Client: My target is the F0F1 ATP synthase subunit epsilon from Cryptobacteroides: MKLVIVSPTRTLCSTETDEVTFPGSAGRFTVLTGHAPLLSSLSAGEITYTSGKDRTVIAVKSGVVRVKDDNIEACVVTAEGDKR
My starting antibody Fv, numbered sequentially along each chain: VH: QVQLPESGPRLVKPSETLSLTCSVSGESIKKSRAFWTWIRQHPGKGLEWIGNIFLPGFTWYSPSLKTRLTISIDTSKNQFYLRLNSATAADTAVYYCARVSFEKISPKGVANLMDVWGQGTTVTVSS VL: DIVMTQSPLSLPVTPGEPASISCRSSQSVLDSNGNNYLDWYLQKPGQSPQLLIYLASNRFSGVPDRFSGSGSGTYFTLKISRVEAEDVGVYYCMQSHYEVITFGQGTKVEIK

A model of the two together, with the target as the first chain:
Amino acid sequence: MKLVIVSPTRTLCSTETDEVTFPGSAGRFTVLTGHAPLLSSLSAGEITYTSGKDRTVIAVKSGVVRVKDDNIEACVVTAEGDKR
Amino acid sequence: QVQLPESGPRLVKPSETLSLTCSVSGESIKKSRAFWTWIRQHPGKGLEWIGNIFLPGFTWYSPSLKTRLTISIDTSKNQFYLRLNSATAADTAVYYCARVSFEKISPKGVANLMDVWGQGTTVTVSS
Amino acid sequence: DIVMTQSPLSLPVTPGEPASISCRSSQSVLDSNGNNYLDWYLQKPGQSPQLLIYLASNRFSGVPDRFSGSGSGTYFTLKISRVEAEDVGVYYCMQSHYEVITFGQGTKVEIK
């Protein structure tokens, strides 16, 4: 799967992955290869993905994710980028 | 080589819509993972970010312009657009389009490069 | 709102001499991975802006070695070791760490 995560101003992640977990508004969910098309909002929490043996965590305040044809595109506001 | 010419009317009347086109050549918007950006520069002043669009159509706007601003893409024409409603004299500026590409620099690091700019187009809002 | 403040706003220089421009952000632009999302641009007279430095200290492709960037967090410096006539124009710092992009006011570098 191709994973792209962006903030309003920059690309945060562009990588190949076999598994990514999102903090969906209705609960955490995991995307694997062959996942059906999906459009979901994200609540505050962590995006977690694995690339090879590396595990990466991105803390987010909010966002949206689109899944289609093993392409995962997430647009997020990160906890660090929140200027409250 | 990527080029981003801006085009549109150079004179806009107050209360009308300011509309600009950025024509992208040398790169496909549909296939790109870039941000497509509008920047403006008021006479004798510095640069002001207007907004970004990322395929598949996610847009972000400057808070000061958000209520009047629309940025959109037409992948079949390889163009992206700026619409600014209810124009005033304060919208008089040179308008630039730009591309923000990215480069992976480490396992967790991504460089973001606003590396291609259009030549700019002057828009005057005057009666 | 994050504010980017440049100093000086006007910088007359003699060719062959060094120049230094500072940029201060009202909030840190350093992320938890140690990256400073602070870029420098040059707008030559009558031209579009061009990228010089990204991530505080990395020279963009084709940018001469006389340009260098440094700093972290809230305070950044662009240095030109030996100013050439082609270096005149307005220099801008820019941050992209937060939900908006913000430019400094610009520093006009000109030959005196």
């Amino acid at each position: 799967m191709k994973l792209v995560i962006v903030s309003p101003t920059r690309t945060l992640c562009s990588t190949e992955t076999d598994e990514v977990t999102f903090p969906g508004s209705a609960g955490r969910f995991t995307v694997l290869t062959g996942h059906a098309p999906l459009l979901s909002s994200l609540s505050a929490g962590e995006i977690t993905y694995t690339s090879g043996k590396d595990r990466t965590v991105i803390a987010v305040k909010s966002g949206v994710v689109r899944v289609k044809d093993d392409n995962i595109e997430a647009c997020v506001v990160t906890a660090e980028g929140d200027k409250r | 080589q990527v080029q981003l010419p801006e085009s549109g009317p150079r004179l806009v009347k107050p209360s009308e819509t300011l509309s600009l086109t950025c024509s992208v050549s040398g790169e496909s918007i549909k296939k790109s993972r870039a941000f497509w950006t509008w920047i403006r520069q008021h006479p004798g002043k510095g640069l002001e970010w207007i907004g970004n669009i990322f395929l598949p159509g996610f847009t972000w706007y400057s808070p000061s312009l958000k209520t009047r601003l629309t940025i959109s893409i037409d992948t079949s024409k390889n163009q992206f657009y700026l619409r600014l409603n209810s124009a005033t004299a304060a919208d008089t500026a040179v308008y630039y389009c730009a591309r923000v590409s990215f480069e992976k620099i480490s396992p967790k690091g991504v460089a973001n490069l606003m590396d291609v700019w259009g030549q700019g187009t002057t828009v005057t809002v005057s009666s | 709102d994050i504010v980017m403040t440049q100093s000086p706003l006007s910088l007359p220089v003699t060719p062959g001499e060094p120049a230094s421009i500072s940029c201060r952000s009202s909030q840190s632009v350093l992320d938890s991975n140690g990256n400073n999302y602070l870029d420098w641009y040059l707008q030559k007279p009558g031209q579009s802006p061009q990228l010089l430095i990204y991530l505080a200290s990395n020279r963009f492709s084709g940018v001469p070695d006389r340009f260098s960037g440094s700093g972290s967090g809230t305070y950044f410096t662009l240095k030109i070791s030996r100013v050439e006539a082609e270096d005149v124009g307005v220099y801008y710092c820019m941050q992209s760490h937060y939900e908006v992009i913000t430019f400094g006011q610009g520093t006009k570098v000109e030959i005196k």

Consultant: The structures and changes in binding I describe are all computed, not measured.

Client: Does VL Y37D with VL Y98R tend to improve or spoil binding?

Consultant: It is predicted to do neither, so the parent stays. In CDR-L1, Asp37 replaces tyrosine's hydrogen bond to target Arg10 with a salt bridge. In CDR-L3, Arg98 keeps the backbone hydrogen bond to target Thr9 but loses the packing against Gly81 and Lys83. VL Ser32 also releases target Glu80, so gains and losses may cancel.

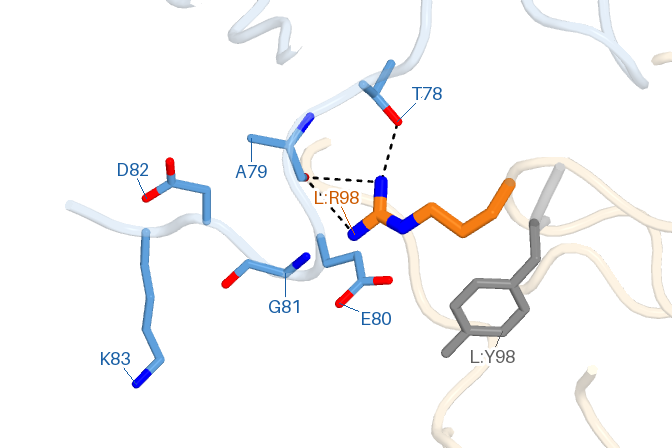
VL Y98R beside target residues Thr78 to Lys83, with the old side chain gray, the new one orange and the target blue. Each close-up shows one of several predicted models, with close polar atoms joined by dashes; the discussion ignores those that don't recur across predictions.

Client: Does VH N112L weaken or strengthen the grip?

Consultant: It weakens it greatly in the prediction. Asn112 in CDR-H3 lies against target Arg10 and Thr11 and hydrogen-bonds to the Thr11 backbone. Leucine's side chain cannot make that bond, a plausible cause, though the variant has no reliable pose to inspect.

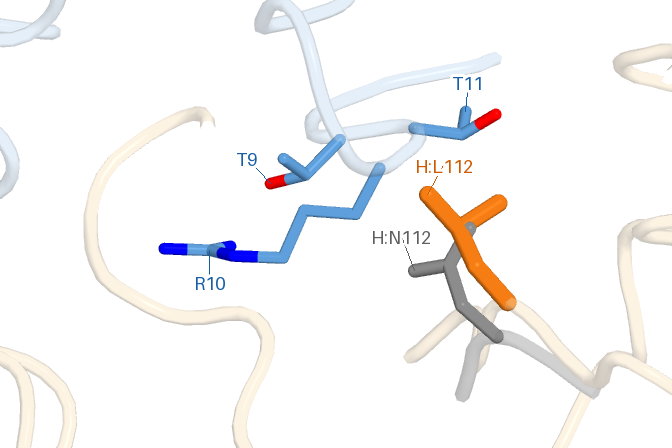
VH N112L, overlaid on the parent's pose, with target Thr9, Arg10 and Thr11.

Client: Would ordering VH N112W give me a better binder?

Consultant: No, a far worse one is predicted, again without a trustworthy pose. Taken with leucine, this suggests that the edge of the target strand needs a small polar partner here.

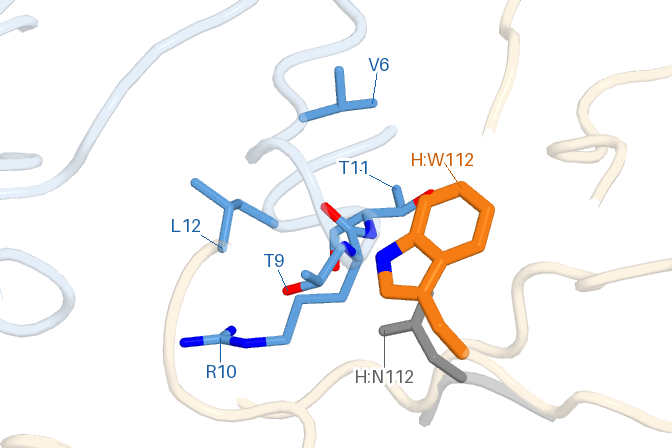
VH N112W, overlaid on the parent's pose, with target Val6 and Thr9 to Leu12.

Client: Would VL D31E help or hurt the interaction?

Consultant: Neither, by the model, so we keep aspartate. The longer CDR-L1 side chain reaches a salt bridge with target Arg10 but remains near the like-charged Glu80. VL Tyr37 and His97 lose their hydrogen bonds to Arg10, so the arginine seems merely to change partners.

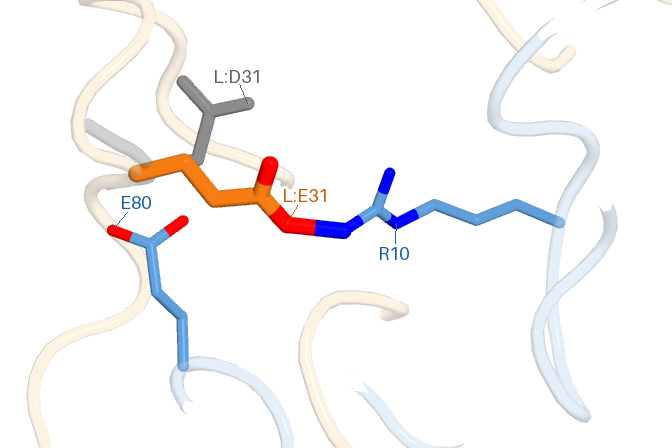
VL D31E with target Arg10 and Glu80.

Client: I'm thinking about VH N52F. Worth it?

Consultant: Probably not; binding is predicted to fall steeply. Asn52 in CDR-H2 hydrogen-bonds to the backbone of target Pro8. A phenyl ring cannot do that and may crowd the loop, though no dependable pose emerges to confirm it.

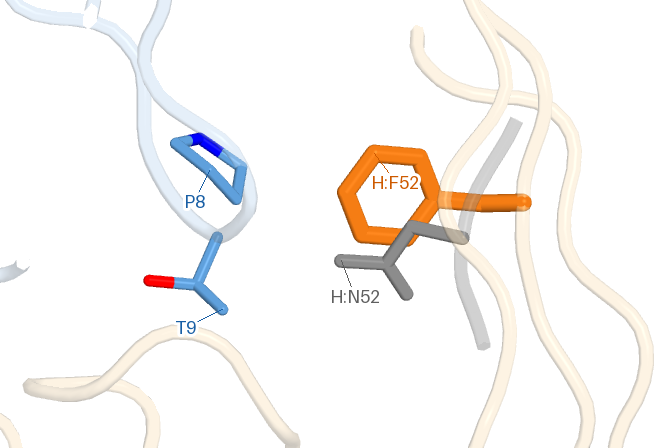
VH N52F with target Pro8 and Thr9.

Client: Does VL V100Y tend to improve or spoil binding?

Consultant: It seems to do neither in the prediction, and the parent stands. Valine and tyrosine alike only graze target Thr9 from CDR-L3, so the extra bulk apparently finds little to hold.

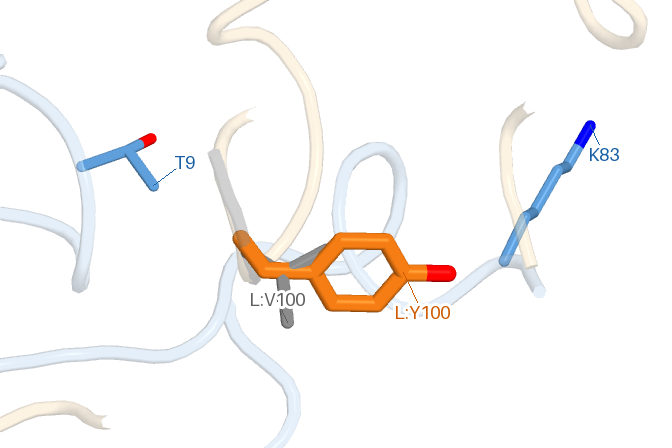
VL V100Y with target Thr9 and Lys83.

Client: Does VH W60F weaken or strengthen the grip?

Consultant: It strengthens the predicted grip, and this becomes the parent. Either CDR-H2 ring rests on target Pro8 and Cys75. With the smaller one, VH Phe54 gains contact with target Val4, and VH Phe58 trades target Val64 for Arg66. Phenylalanine may let its aromatic neighbours settle better.

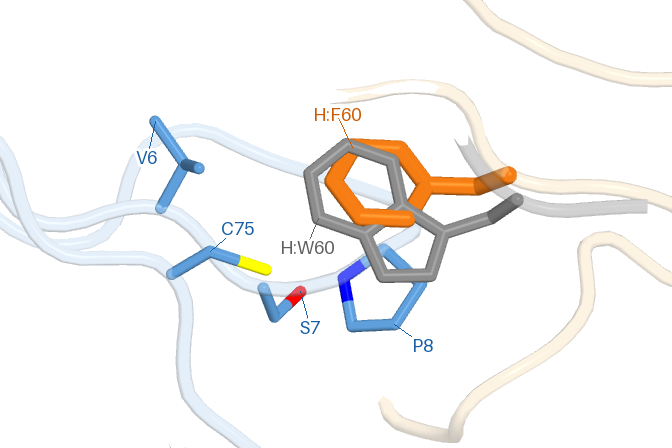
VH W60F with target Val6, Ser7, Pro8 and Cys75.

Client: Would ordering VL H97F give me a better binder?

Consultant: Yes, a better one is predicted, so we carry it forward. His97 in CDR-L3 hydrogen-bonds to target Arg10 and leans on Glu80. Phe97 still leans there and bonds to Arg10 through its own backbone, while VL Tyr37 loses its hydrogen bond to that arginine. The ring may suit the nonpolar stretches of these long side chains, but the contacts don't clearly explain the gain.

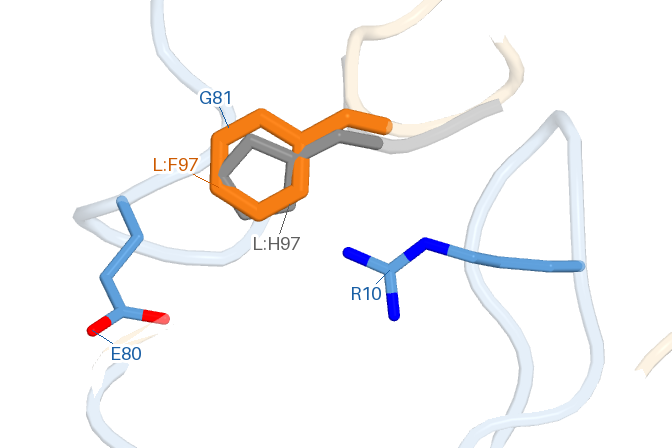
VL H97F with target Arg10, Glu80 and Gly81.

Client: Would VH F58I help or hurt?

Consultant: It is expected to hurt. Phe58 in CDR-H2 spreads across target Arg66, Glu73, Ala74 and Cys75, whereas isoleucine reaches only Cys75. This surface seems to need a broad ring as well as hydrophobicity.

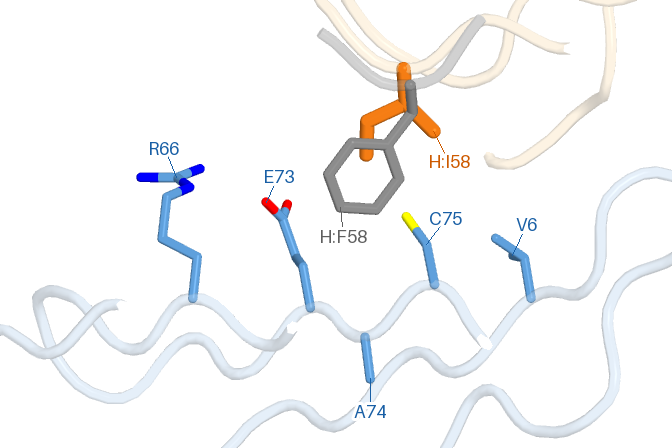
VH F58I with target Val6, Arg66 and Glu73 to Cys75.

Client: Is VH R33L worth making?

Consultant: Probably not; predicted binding falls. In the parent, Arg33 in CDR-H1 touches target Val4 and forms a salt bridge with Glu73. Leucine keeps only the Val4 contact, and VL Phe97 loses its backbone bond to target Arg10. Having no polar tip at position 33 is a likely cost.

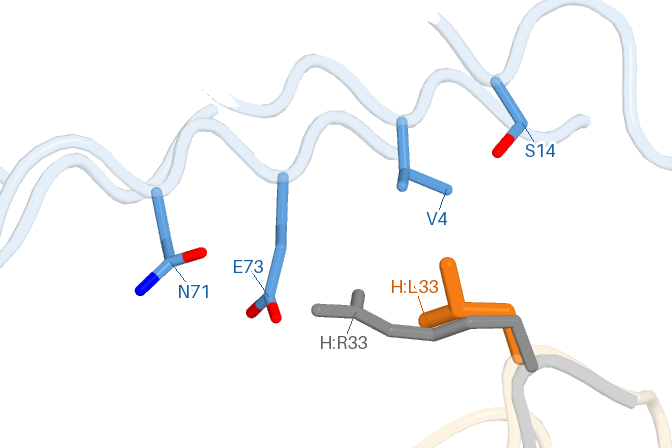
VH R33L with target Val4, Ser14, Asn71 and Glu73.

Client: Does VL Y37W with VL E99K tend to improve or spoil binding?

Consultant: The pair tends to spoil it in the model. Trp37 lies against target Arg10 as tyrosine does. In CDR-L3, Lys99 turns a like-charge encounter with target Asp82 into a salt bridge, but gives up glutamate's packing on Pro8 and Val77. VH Phe102 also slips off target Ser14. Lost packing may outweigh the charge pairing, though neither mutation can be blamed alone.

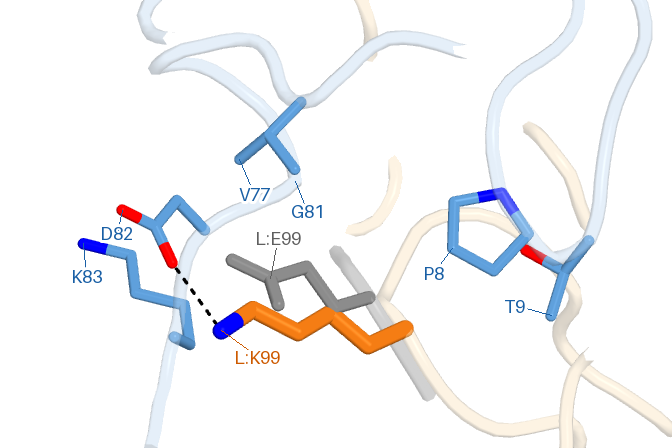
VL E99K with target Pro8, Thr9, Val77 and Gly81 to Lys83.

Client: Does VH F60W weaken or strengthen the grip?

Consultant: It weakens the modelled grip, so phenylalanine stays. The restored tryptophan still meets target Pro8 and Cys75, but VH Phe58 loses touch with target Glu73. That fits the idea that the larger ring unsettles its neighbours.

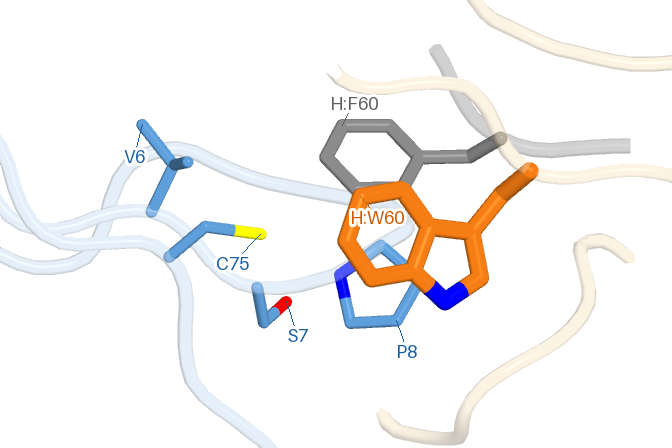
VH F60W with target Val6, Ser7, Pro8 and Cys75.

Client: Would ordering VH R33K with VH F35A give me a better binder?

Consultant: Yes, the prediction is better, and both CDR-H1 mutations enter the parent. Position 33 leaves target Val4 and Glu73, with lysine instead touching Ser14 and hydrogen-bonding to its backbone, so that salt bridge looks dispensable. Ala35 gives up the ring's contacts with target Val6 and Arg10. VH Phe54 shifts from target Val4 onto Pro8 and Arg10, and VH Phe60 gains Val6. The freed space may let CDR-H2 close in, but the credit belongs to the pair.

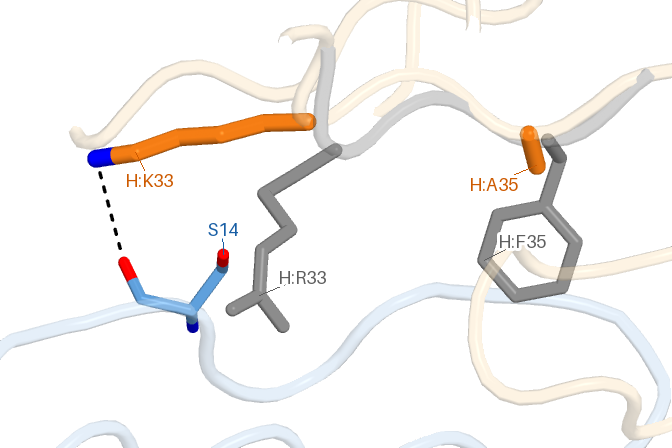
VH R33K and F35A with target Ser14, the old binder overlaid on the new pose.

Client: Would VH K104Q help or hurt?

Consultant: It hurts, according to the prediction. Lys104 in CDR-H3 has no lasting target contact, and glutamine just brushes target Ser14. However, VH Lys33 loses its hold on Ser14, and VH Phe102 comes off target Leu12, so the damage looks indirect.

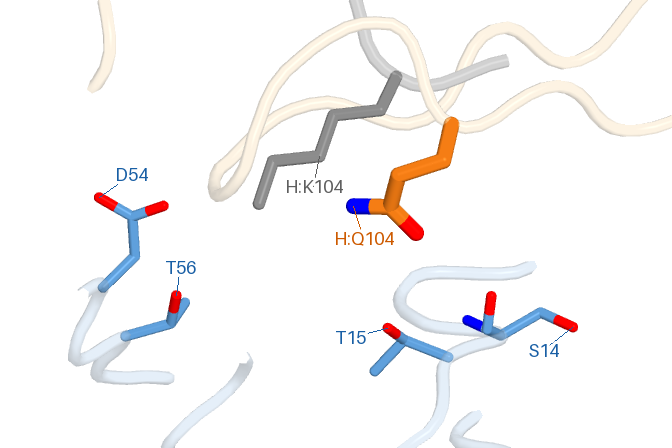
VH K104Q with target Ser14, Thr15, Asp54 and Thr56.

Client: What about VH K104Q with VL L30Q? Worth it?

Consultant: Probably not; a large drop is predicted. Neither position engages the target steadily, before or after, and the same Ser14 and Leu12 contacts disappear. The steeper fall than with K104Q alone suggests VL Leu30 matters, perhaps by supporting CDR-L1, but the contacts don't show why.

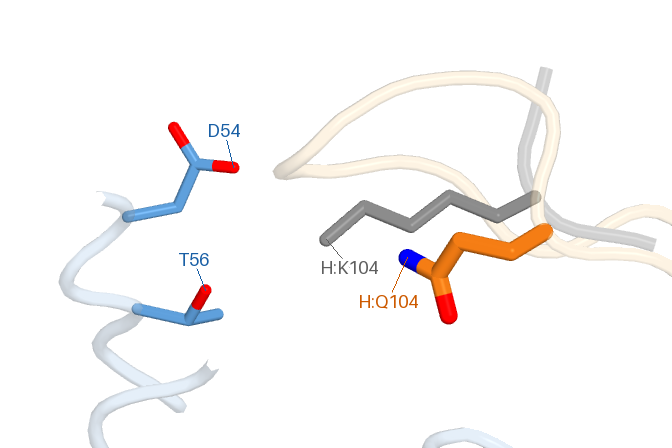
VH K104Q with target Asp54 and Thr56.

Client: Which design comes out best overall?

Consultant: The one carrying VH R33K, F35A and W60F with VL H97F. It has a confidently modelled interface and is predicted to bind far better than the start.
Its sequence: VH: QVQLPESGPRLVKPSETLSLTCSVSGESIKKSKAAWTWIRQHPGKGLEWIGNIFLPGFTFYSPSLKTRLTISIDTSKNQFYLRLNSATAADTAVYYCARVSFEKISPKGVANLMDVWGQGTTVTVSS VL: DIVMTQSPLSLPVTPGEPASISCRSSQSVLDSNGNNYLDWYLQKPGQSPQLLIYLASNRFSGVPDRFSGSGSGTYFTLKISRVEAEDVGVYYCMQSFYEVITFGQGTKVEIK

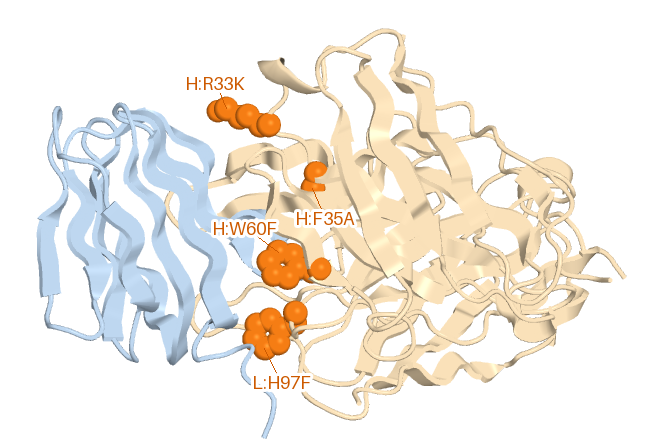
The final complex, with the target pale blue, the binder pale orange and side chains that differ from the start as orange spheres.

Client: So what does this target want from a binder?

Consultant: The predictions favor phenylalanines at VH 54, 58 and 60, covering the patch around target Val6, Pro8 and Cys75, and small polar asparagines at VH 52 and 112, bonding to the backbone of target Pro8 and Thr11. VH Phe102 lies along target Thr11 to Ser14, and VH Lys33, paired with a small Ala35, reaches Ser14. In VL, they favor phenylalanine at 97 against target Glu80, with the backbone of Ser96 and Tyr98 holding target Thr9.

They argue against bulky hydrophobes in place of those asparagines, and against isoleucine at VH 58, tryptophan at VH 60 or leucine at VH 33. VH Lys104 and probably VL Leu30 are worth keeping despite their lack of steady contact. None of the trials adding a salt bridge to target Arg10 or Asp82 improves predicted binding, so weigh any new charge pair against the packing and hydrogen bonds it displaces.